A protein surface that mixes greasy side chains, charges and exposed backbone poses an awkward chemical problem: a binder has to cover the nonpolar parts while replacing the water it strips from the polar ones. The surface in this case belonged to the chemotaxis protein CheW from Mesobacillus foraminis, and the starting design was a 67-residue minibinder that faced it with two helices. None of these binders was made or assayed, so every structure and every effect on binding is a computed prediction.

The target sequence: MSETSKAVIFQAGNEEFALPIFNVISIEKTEEITPVPQMPDFFMGVVKVRDHLIPAIDSEAILYQRRLQPDNQTRMIVLDADGISFGVVVKAATEIMEIPAESIHRPELAAFHKIDYLKGIATLSDRMVIILDPGRMIESLEGIKEVKAVIEGGTR

The starting binder: QNFTRAQKRRLARRALRMGEDAFREAAEIYERAGGRPSPSERRTIHLRLRIATGRFEVFALFVRLLQ

A model of the two together, with the target as the first chain:
């Protein structure tokens, strides 16, 4: 069984993306996101999930350098990667699907960056889905240390 | 690979078009930054370029399979 055999599919822009199911805690309707001033553009604010504050991250900012425009299809995918919980706010979260290893094409230009969070492009029937590594993705964000500081609350 | 000839043609067109779109988006970010992208903008440009080249490679694969 492949590590990418099940994935949550989400939409951003006019594209479909996949996150490994083992990183997904839940999929929530976006409720109240509390903005925090003077933070990176990808950081929409904080949201309370089961008595914990998690950062809400704008997928359109990360993937396209623009701000997501929320509507009734907008969802937040709550993820855990290396013990860090965060929400990725997406245009839609449409399904869970199996992605066969043989369907995945890895771009040959994979040596542009030290941090490579693009795992590949899956070609399925009539769809082309971009597979991401959420842990590497969140670690690659400029200003992520400032975001983590806001969430951790403070010292004892 | 279970694709019919018609599916291969559609996927080739789709891969090419989506590759072109990803490339254009990278170029737009670069131009909007005046040729001086921030670290965040550079990371997104690189992602878009890797997606675009991957799609062009998929396009080339399906063109080869169609002969």
């Amino acid at each position: 069984m492949s590590e990418t055999s099940k994935a949550v599919i989400f939409q951003a822009g006019n594209e479909e993306f996949a996150l490994p199911i083992f990183n997904v805690i839940s999929i929530e309707k976006t409720e109240e996101i509390t903005p925090v001033p003077q933070m990176p553009d990808f950081f929409m604010g904080v949201v309370k999930v089961r008595d914990h504050l998690i950062p809400a991250i704008d997928s359109e900012a990360i993937l396209y350098q623009r701000r997501l425009q929320p509507d009734n299809q907008t969802r937040m995918i709550v993820l855990d990667a290396d013990g860090i919980s965060f929400g990725v706010v997406v245009k839609a979260a449409t399904e869970i699907m199996e992605i066969p290893a043989e369907s995945i094409h890895r771009p040959e230009l994979a040596a542009f960056h030290k941090i490579d969070y693009l795992k590949g492009i899956a070609t399925l029937s009539d769809r082309m889905v971009i597979i991401l590594d959420p842990g590497r993705m969140i670690e690659s964000l400029e200003g992520i240390k400032e975001v983590k500081a806001v969430i951790e609350g403070g010292t004892r | 690979q279970n694709f019919t000839r018609a599916q291969k043609r559609r996927l080739a067109r789709r891969a090419l078009r989506m590759g072109e779109d990803a490339f254009r988006e990278a170029a737009e970010i670069y131009e909007r930054a005046g040729g001086r992208p921030s670290p965040s903008e550079r990371r997104t440009i690189h992602l878009r370029l890797r997606i675009a080249t991957g799609r062009f490679e998929v396009f080339a694969l399906f063109v080869r399979l169609l002969q």

Each candidate was compared with the parent sequence, meaning the best design up to that point. Substituted residues always belong to the binder, and the partners they touched belong to the target.

The first candidate combined Phe3 to Asn, Arg32 to Tyr and Thr44 to Leu. Phe3 had rested on the target's Ser125, Arg32 had grazed Tyr64 and Gln65, and Thr44, in the second helix, had hydrogen-bonded to Gln65 and the Ile62 backbone. With these substitutions, predicted affinity fell sharply, and no reliable bound arrangement emerged. Leucine lacks threonine's hydroxyl, a plausible liability, although any of the three could have contributed.

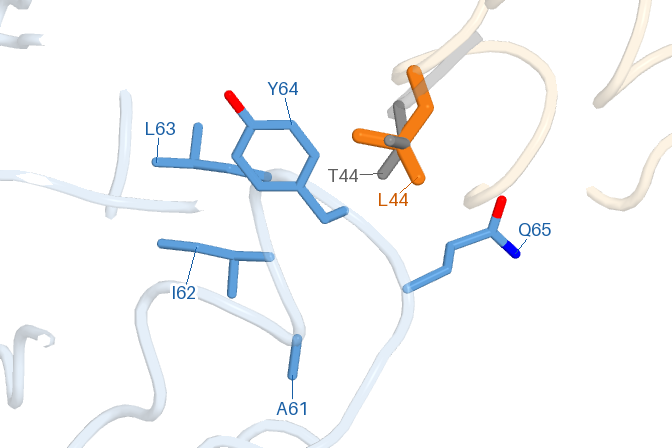
Thr44 to Leu beside target residues Ala61 to Gln65, with the old side chain gray, the new one orange and the target's residues blue. Only one of the repeated predictions is pictured each time, with dashes for its possible hydrogen bonds; the text counts only contacts that most of the models share.

Next came Thr44 to Arg, Arg50 to Tyr and Gly54 to Thr. Arg50 had bonded to the target's Asp116 and Leu109 backbone, while Gly54 had only skimmed His105, Pro107 and Ile121. The combination severely compromised modelled affinity. Tyr50 settled among Pro107, Phe112, Ile115 and Leu118, and Thr54 reached His105 and Ile121. Arg44, however, traded threonine's hydrogen bonds for one to the Ala61 backbone, and several first-helix contacts vanished, suggesting a disturbed fit.

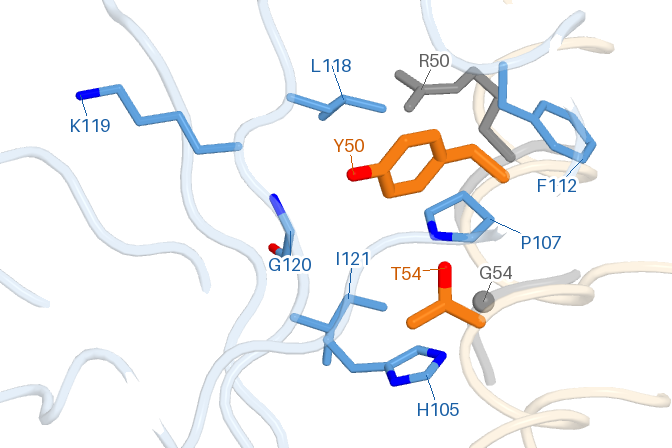
Arg50 to Tyr and Gly54 to Thr, with target residues including His105, Pro107, Phe112 and Ile121.

Another candidate carried Glu41 to Asp, Thr44 to Ser and Ile51 to Arg. Glu41 and Thr44 had both touched the target's Gln65, and Ile51 had lain against Leu118 and Ile130. Following these changes, the binder was expected to bind far more weakly, and its position became uncertain. Serine retained a hydroxyl, but arginine brought charge to a hydrocarbon patch, which may have been costly.

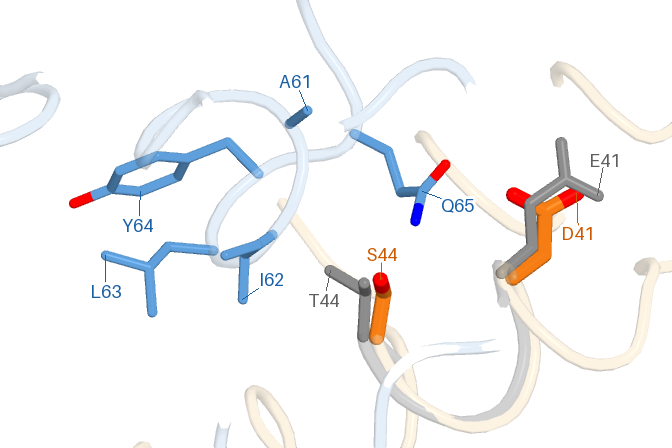
Thr44 to Ser and Glu41 to Asp, overlaid on the earlier pose beside target residues Ala61 to Gln65.

Leu11 to Ala, Ile29 to Thr and Phe62 to Tyr altered residues that had met, respectively, the target's Thr123, Asp126 and Met128; its Gln65; and its Thr123. This variant showed much weaker predicted binding than the parent sequence and could not be placed with confidence. Each substitution shrank a nonpolar side chain or made it more polar, so the losses may have accumulated.

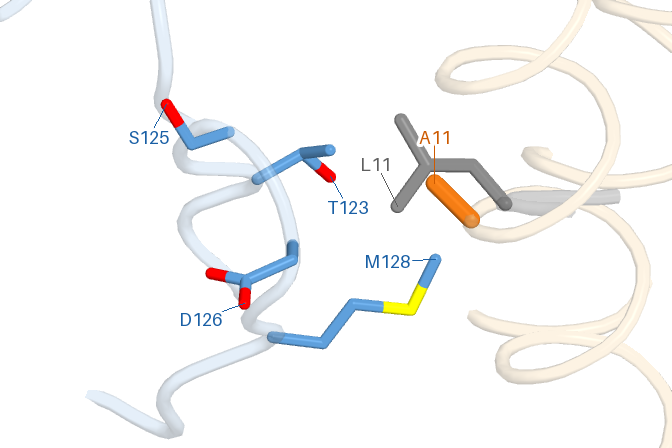
Leu11 to Ala, overlaid on the earlier pose near the target's Thr123, Ser125, Asp126 and Met128.

Phe62 to Ile, on its own, replaced the ring that had leaned on the target's Thr123. The result was computed to be a far weaker binder. Ile62 made no lasting target contact, although binder Val58 now touched Thr123 and binder Met18 touched Met128. Hydrophobicity alone was evidently insufficient; the ring's reach or shape may have mattered.

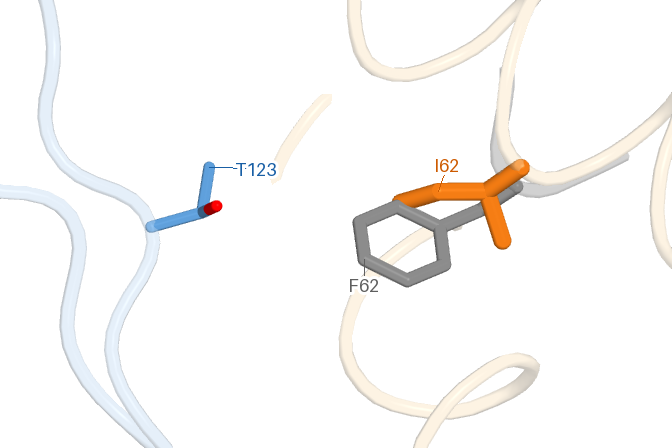
Phe62 to Ile beside the target's Thr123.

Glu25 to Thr, Ser40 to Pro and Glu57 to Lys were tried together. Glu25 had touched the target's Tyr64 near the like-charged Glu15, Ser40 had hydrogen-bonded to Gln65, and Glu57 had bonded to His105 and the Glu108 backbone. The set appeared highly detrimental to predicted binding, leaving no dependable model of the complex. Proline has neither a hydroxyl nor a backbone NH, and lysine cannot accept bonds as glutamate does, which perhaps outweighed any relief of repulsion.

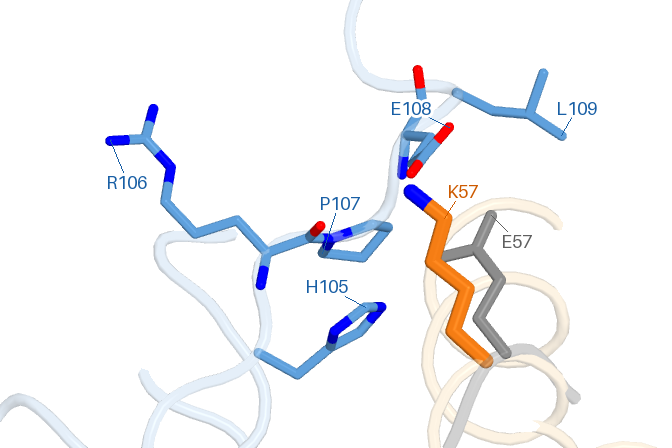
Glu57 to Lys, overlaid on the earlier pose along target residues His105 to Leu109.

Val58 to Ile lengthened a second-helix residue that had touched the target's His105. With this substitution, predicted affinity increased. Ile58 kept His105 and also reached Ile121, so the extra carbon probably filled nonpolar space while preserving the branched shape. This candidate became the parent sequence.

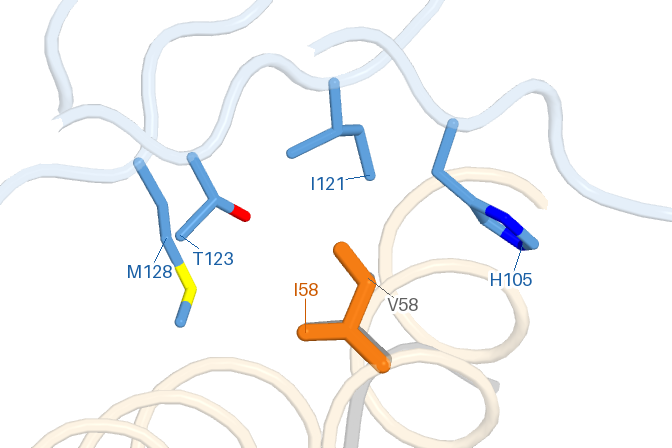
Val58 to Ile among the target's His105, Ile121, Thr123 and Met128.

Phe3 to Tyr, Leu49 to Phe and Phe62 to Trp followed. Phe3 and Leu49 had merely brushed the target's Ser125 and Leu109, whereas Phe62 had sat against Thr123. These substitutions greatly compromised computed affinity, and no convincing bound structure remained. All three added bulk, so crowding was possible, but the contacts did not identify a cause.

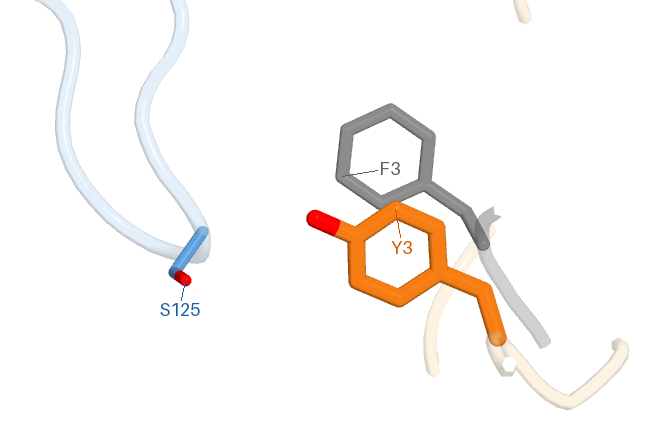
Phe3 to Tyr, overlaid on the earlier pose near the target's Ser125.

Another set was Thr44 to Ile, Arg48 to Tyr and Leu49 to Ile. Thr44 had bonded to the target's Ile62 and Gln65, Arg48 had formed a salt bridge with Glu15 and lain along Tyr64, and Leu49 had grazed Leu109. Afterwards the binder was predicted to bind much more weakly, without a settled orientation. Giving up both a hydroxyl and a salt bridge may have left polar target groups unpartnered.

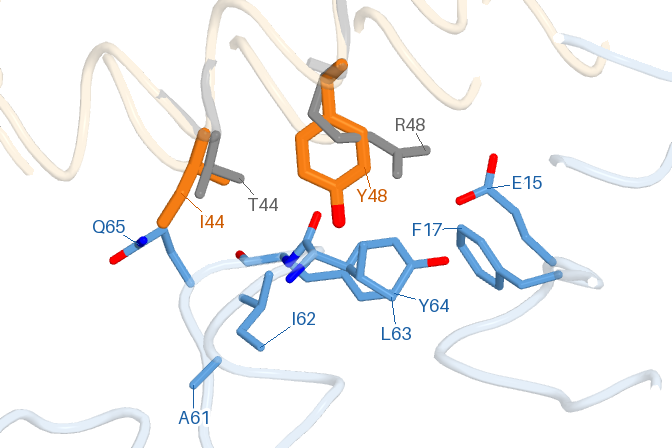
Thr44 to Ile and Arg48 to Tyr, overlaid on the earlier pose near the target's Glu15, Ile62, Tyr64 and Gln65.

Phe3 to Leu, Ala15 to Ile and Leu47 to Phe changed a marginal contact with the target's Ser125, a contact with Met128, and a residue nestled among Leu63, Tyr117 and Leu118. The variant was expected to show far weaker binding than the parent sequence, and its placement was unreliable. Larger side chains at the already engaged positions 15 and 47 might have pushed the surfaces apart.

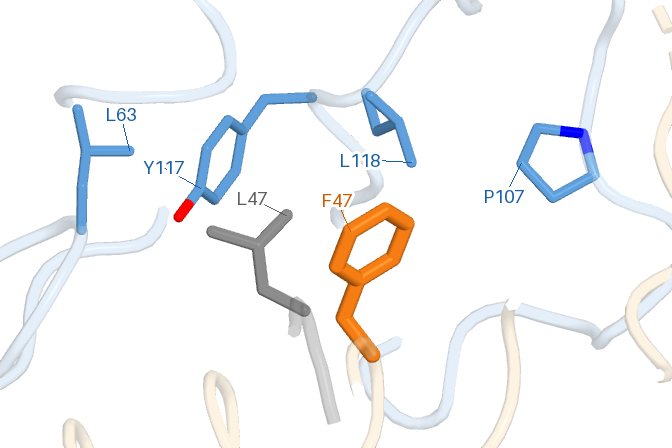
Leu47 to Phe, overlaid on the earlier pose among the target's Leu63, Pro107, Tyr117 and Leu118.

Arg14 to Leu replaced a first-helix residue that had hydrogen-bonded to the backbone of the target's Asp126. This variant was a much weaker binder in the prediction, with no trustworthy docking position. Because the substitution stood alone, the loss belonged to position 14, where a long, charged hydrogen-bond donor apparently did work that leucine could not.

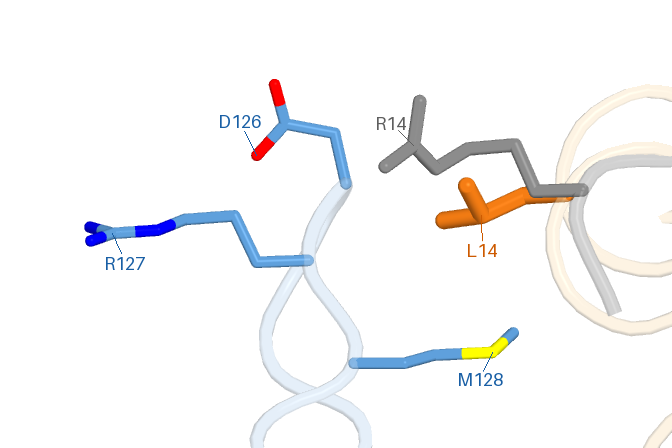
Arg14 to Leu, overlaid on the earlier pose beside the target's Asp126, Arg127 and Met128.

Arg48 to Gln exchanged the residue that had paired with the target's Glu15 and touched Tyr64. It appeared strongly detrimental to modelled binding. Gln48 kept Tyr64 and bonded to the Leu63 backbone, but the salt bridge was gone, and binder Glu25 left the vicinity of Glu15 and paired with the target's Arg66. In this parent sequence, the positive charge may have been needed to offset those neighboring acids.

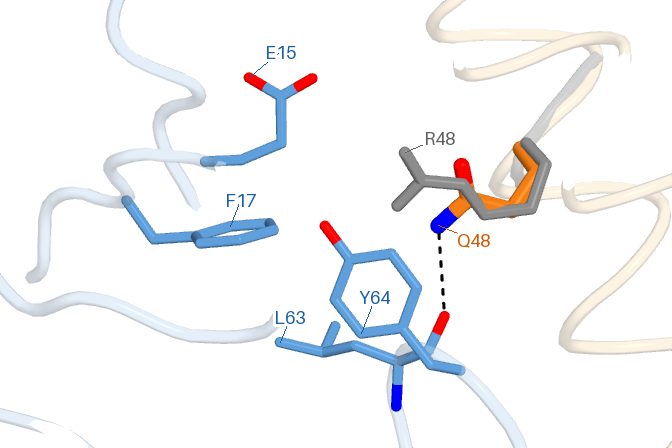
Arg48 to Gln with the target's Glu15, Phe17, Leu63 and Tyr64.

Gly54 to Ile put a side chain where glycine had scarcely met the target's His105, Pro107 and Ile121. Predicted affinity stayed about level. Ile54 engaged all of them, along with Arg106 and Leu118, but binder Arg43 lost its salt bridge to Glu142 and binder Leu11 left Thr123. Gains and losses may have cancelled, and the parent sequence was retained.

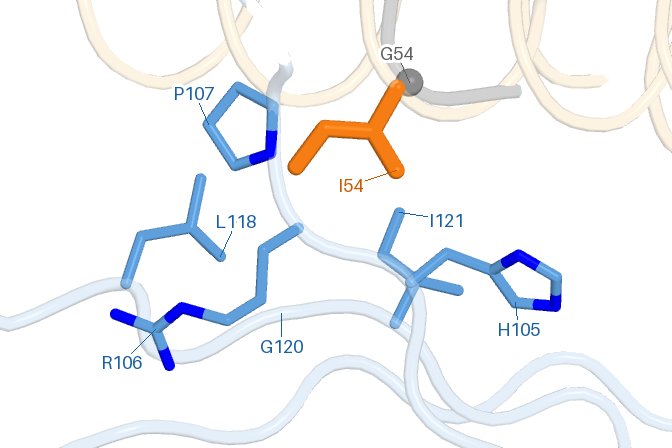
Gly54 to Ile among target residues including His105, Pro107, Leu118 and Ile121.

Arg43 to Glu reversed a charge that had paired with the target's Glu142, on a residue that had also contacted His113 and the Ser140 backbone. The substitution largely spared computed affinity and was not adopted. Glu43 hydrogen-bonded to His113 instead, suggesting that the original salt bridge was worth little or was readily replaced.

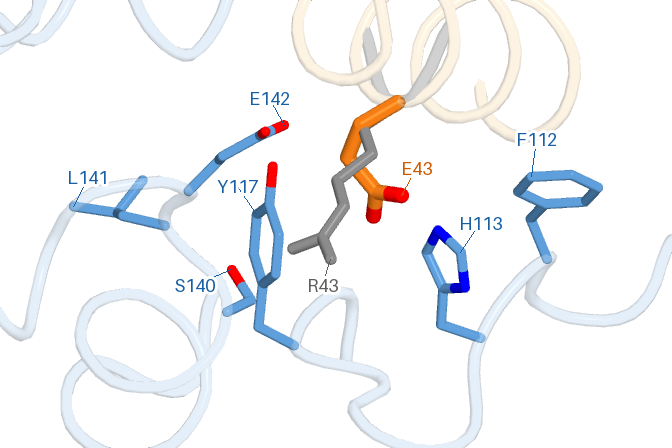
Arg43 to Glu near target residues including His113, Tyr117, Ser140 and Glu142.

Ile29 to Gln, Thr44 to Trp and Ile58 to Asp came together. Ile29 and Thr44 had both contacted the target's Gln65, and Ile58 had covered His105 and Ile121. Following these changes, predicted binding was far weaker, and no credible complex formed. A large ring in threonine's niche and a charge against Ile121 were both plausible causes.

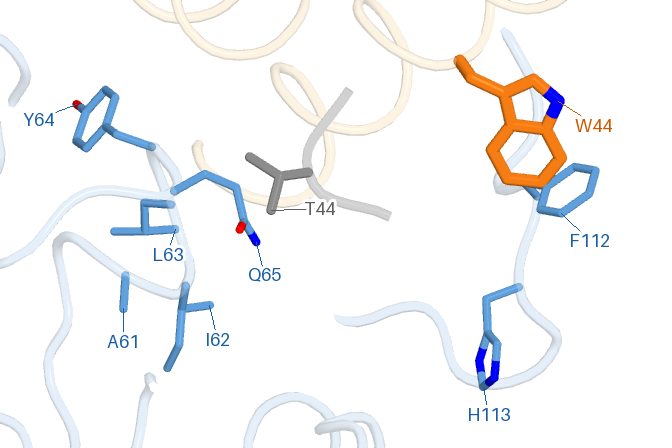
Thr44 to Trp, overlaid on the earlier pose near target residues Ala61 to Gln65, Phe112 and His113.

The next candidate joined Glu25 to Ile, Arg50 to Glu and Arg55 to Ala. Glu25 had touched the target's Tyr64 close to Glu15, Arg50 had bonded to Asp116 and the Leu109 backbone, and Arg55 had paired with Glu15. This variant showed stronger predicted binding and became the parent sequence. Ile25 kept Tyr64, Glu50 lay against Phe112 and Ile115, and Ala55 just grazed Ile121, while binder Met18 gained Ile121 and Ile130. Removing an acid near Glu15 and making room for Met18 may have repaid the lost salt bridges, though no substitution could be credited separately.

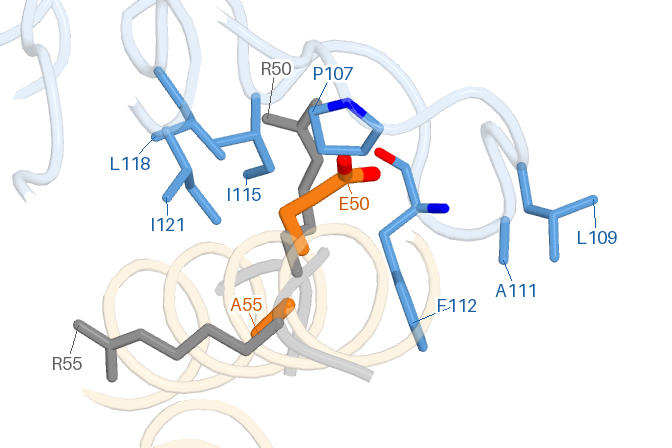
Arg50 to Glu and Arg55 to Ala, with target residues including Phe112, Ile115, Leu118 and Ile121.

Phe3 to Leu, Arg43 to Glu and Arg48 to Gln were then made on that background. Phe3 had touched the target's Ser125, Arg43 had touched Ser140, and Arg48 had engaged Glu15, Tyr64 and the Leu63 backbone. The variant was predicted to bind much like the parent sequence, which stayed in place. Leu3 hardly reached Ser125, Glu43 bonded to Tyr117 and Ser140, and Gln48 kept Leu63 and Tyr64. Glutamine may have become tolerable because binder Glu25 was gone and binder Arg14 now paired with Glu15.

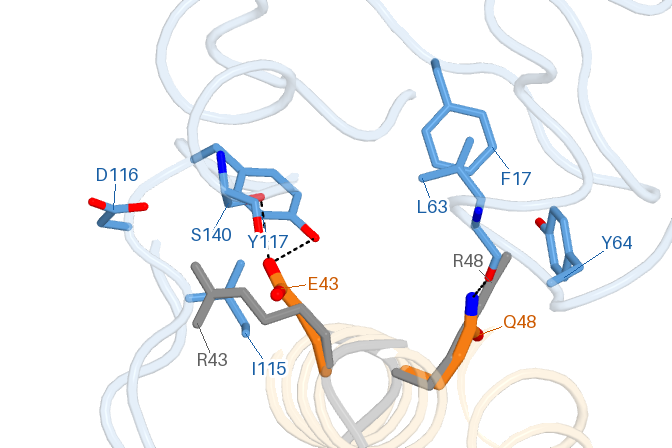
Arg43 to Glu and Arg48 to Gln, with target residues including Leu63, Tyr64, Tyr117 and Ser140.

Arg43 to Glu and Arg48 to Gln were also combined with Gly54 to Ile, starting from the same contacts and a glycine that only skirted the target's His105, Pro107 and Ile121. This combination appeared beneficial to predicted binding, and all three were carried forward. Ile54 covered those residues and Arg106, Gln48 held Leu63 and Tyr64, and Glu43 made only glancing contacts. Filling the space at position 54 was a likely contributor, but it had been neutral alone, so any benefit seemed to depend on context.

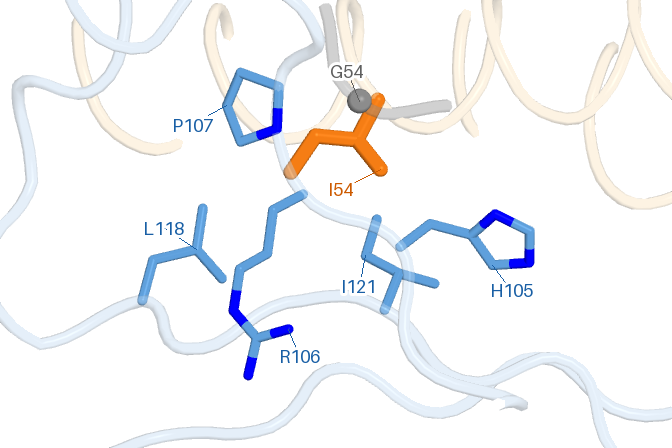
Gly54 to Ile against the target's His105, Arg106, Pro107, Leu118 and Ile121.

Gln7 to Phe, Ile51 to Phe and Leu61 to Tyr introduced aromatic rings. Gln7 had brushed the target's Ser125 and Asp126, Ile51 had rested on Ile130, and Leu61 had brushed His105. With these substitutions, predicted affinity decreased, and the parent sequence stood. Phe7 met Ser125, Phe51 reached Phe17, Leu118 and Ile130, and Tyr61 found no stable partner. Meanwhile binder Phe3 lost Ser125 and binder Arg10 lost its salt bridge with Asp126, so the new packing may have displaced more useful interactions.

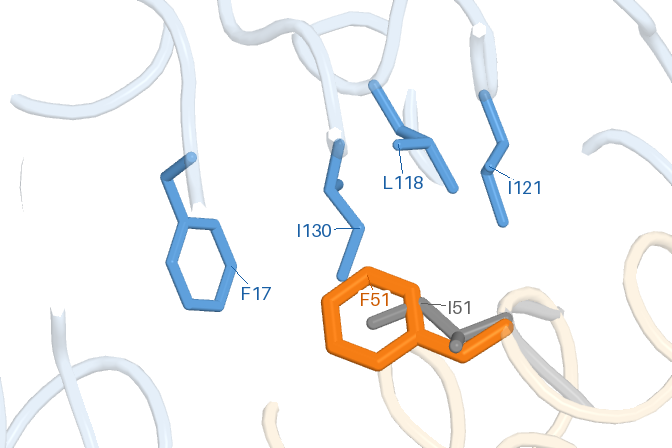
Ile51 to Phe among the target's Phe17, Leu118, Ile121 and Ile130.

The best design overall therefore carried Glu25 to Ile, Arg43 to Glu, Arg48 to Gln, Arg50 to Glu, Gly54 to Ile, Arg55 to Ala and Val58 to Ile. It was predicted to bind far better than the starting design, with a confidently modelled interface.

Its sequence: QNFTRAQKRRLARRALRMGEDAFRIAAEIYERAGGRPSPSERETIHLQLEIATIAFEIFALFVRLLQ

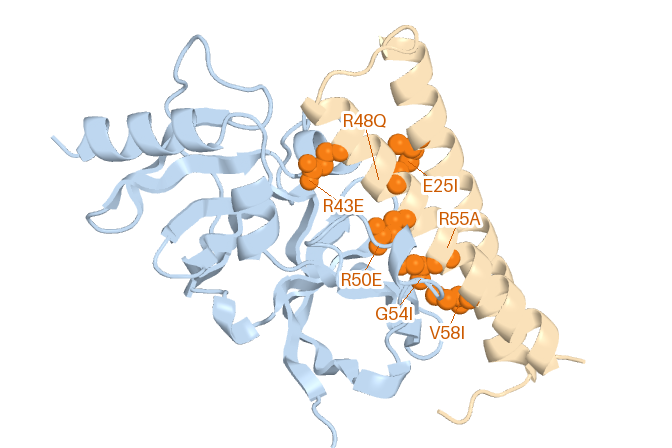
The whole final complex, with the target pale blue, the binder pale orange and the side chains that differ from the start as orange spheres.

Taken together, the predictions favored medium-sized nonpolar side chains over the target's greasy patches: binder Ile54 and Ile58 around His105 and Ile121, Leu47 against Leu63 and Leu118, Ile51 on Ile130, Ile25 on Tyr64, and Leu11, Ala15 and Met18 across the region from Ile121 to Ile130. Of these, only Ile58 showed a predicted gain by itself.

Around those patches, the models favored polar groups with specific partners. Binder Ser40 and Thr44 bonded to Gln65, Gln48 and Glu50 to exposed target backbone, and Glu57 to the Glu108 backbone, while Arg10 and Arg14 paired with Asp126 and Glu15. Every candidate that replaced Thr44 fared far worse, although each also carried other substitutions. Position 43 tolerated either charge.

The predictions argued most directly against making position 14 nonpolar, against trading Phe62 for isoleucine even though that ring was not among the final contacts, and against removing Arg48 while binder Glu25 remained. Less directly, they discouraged charges at positions 51 and 58 and the addition of several bulky rings at once.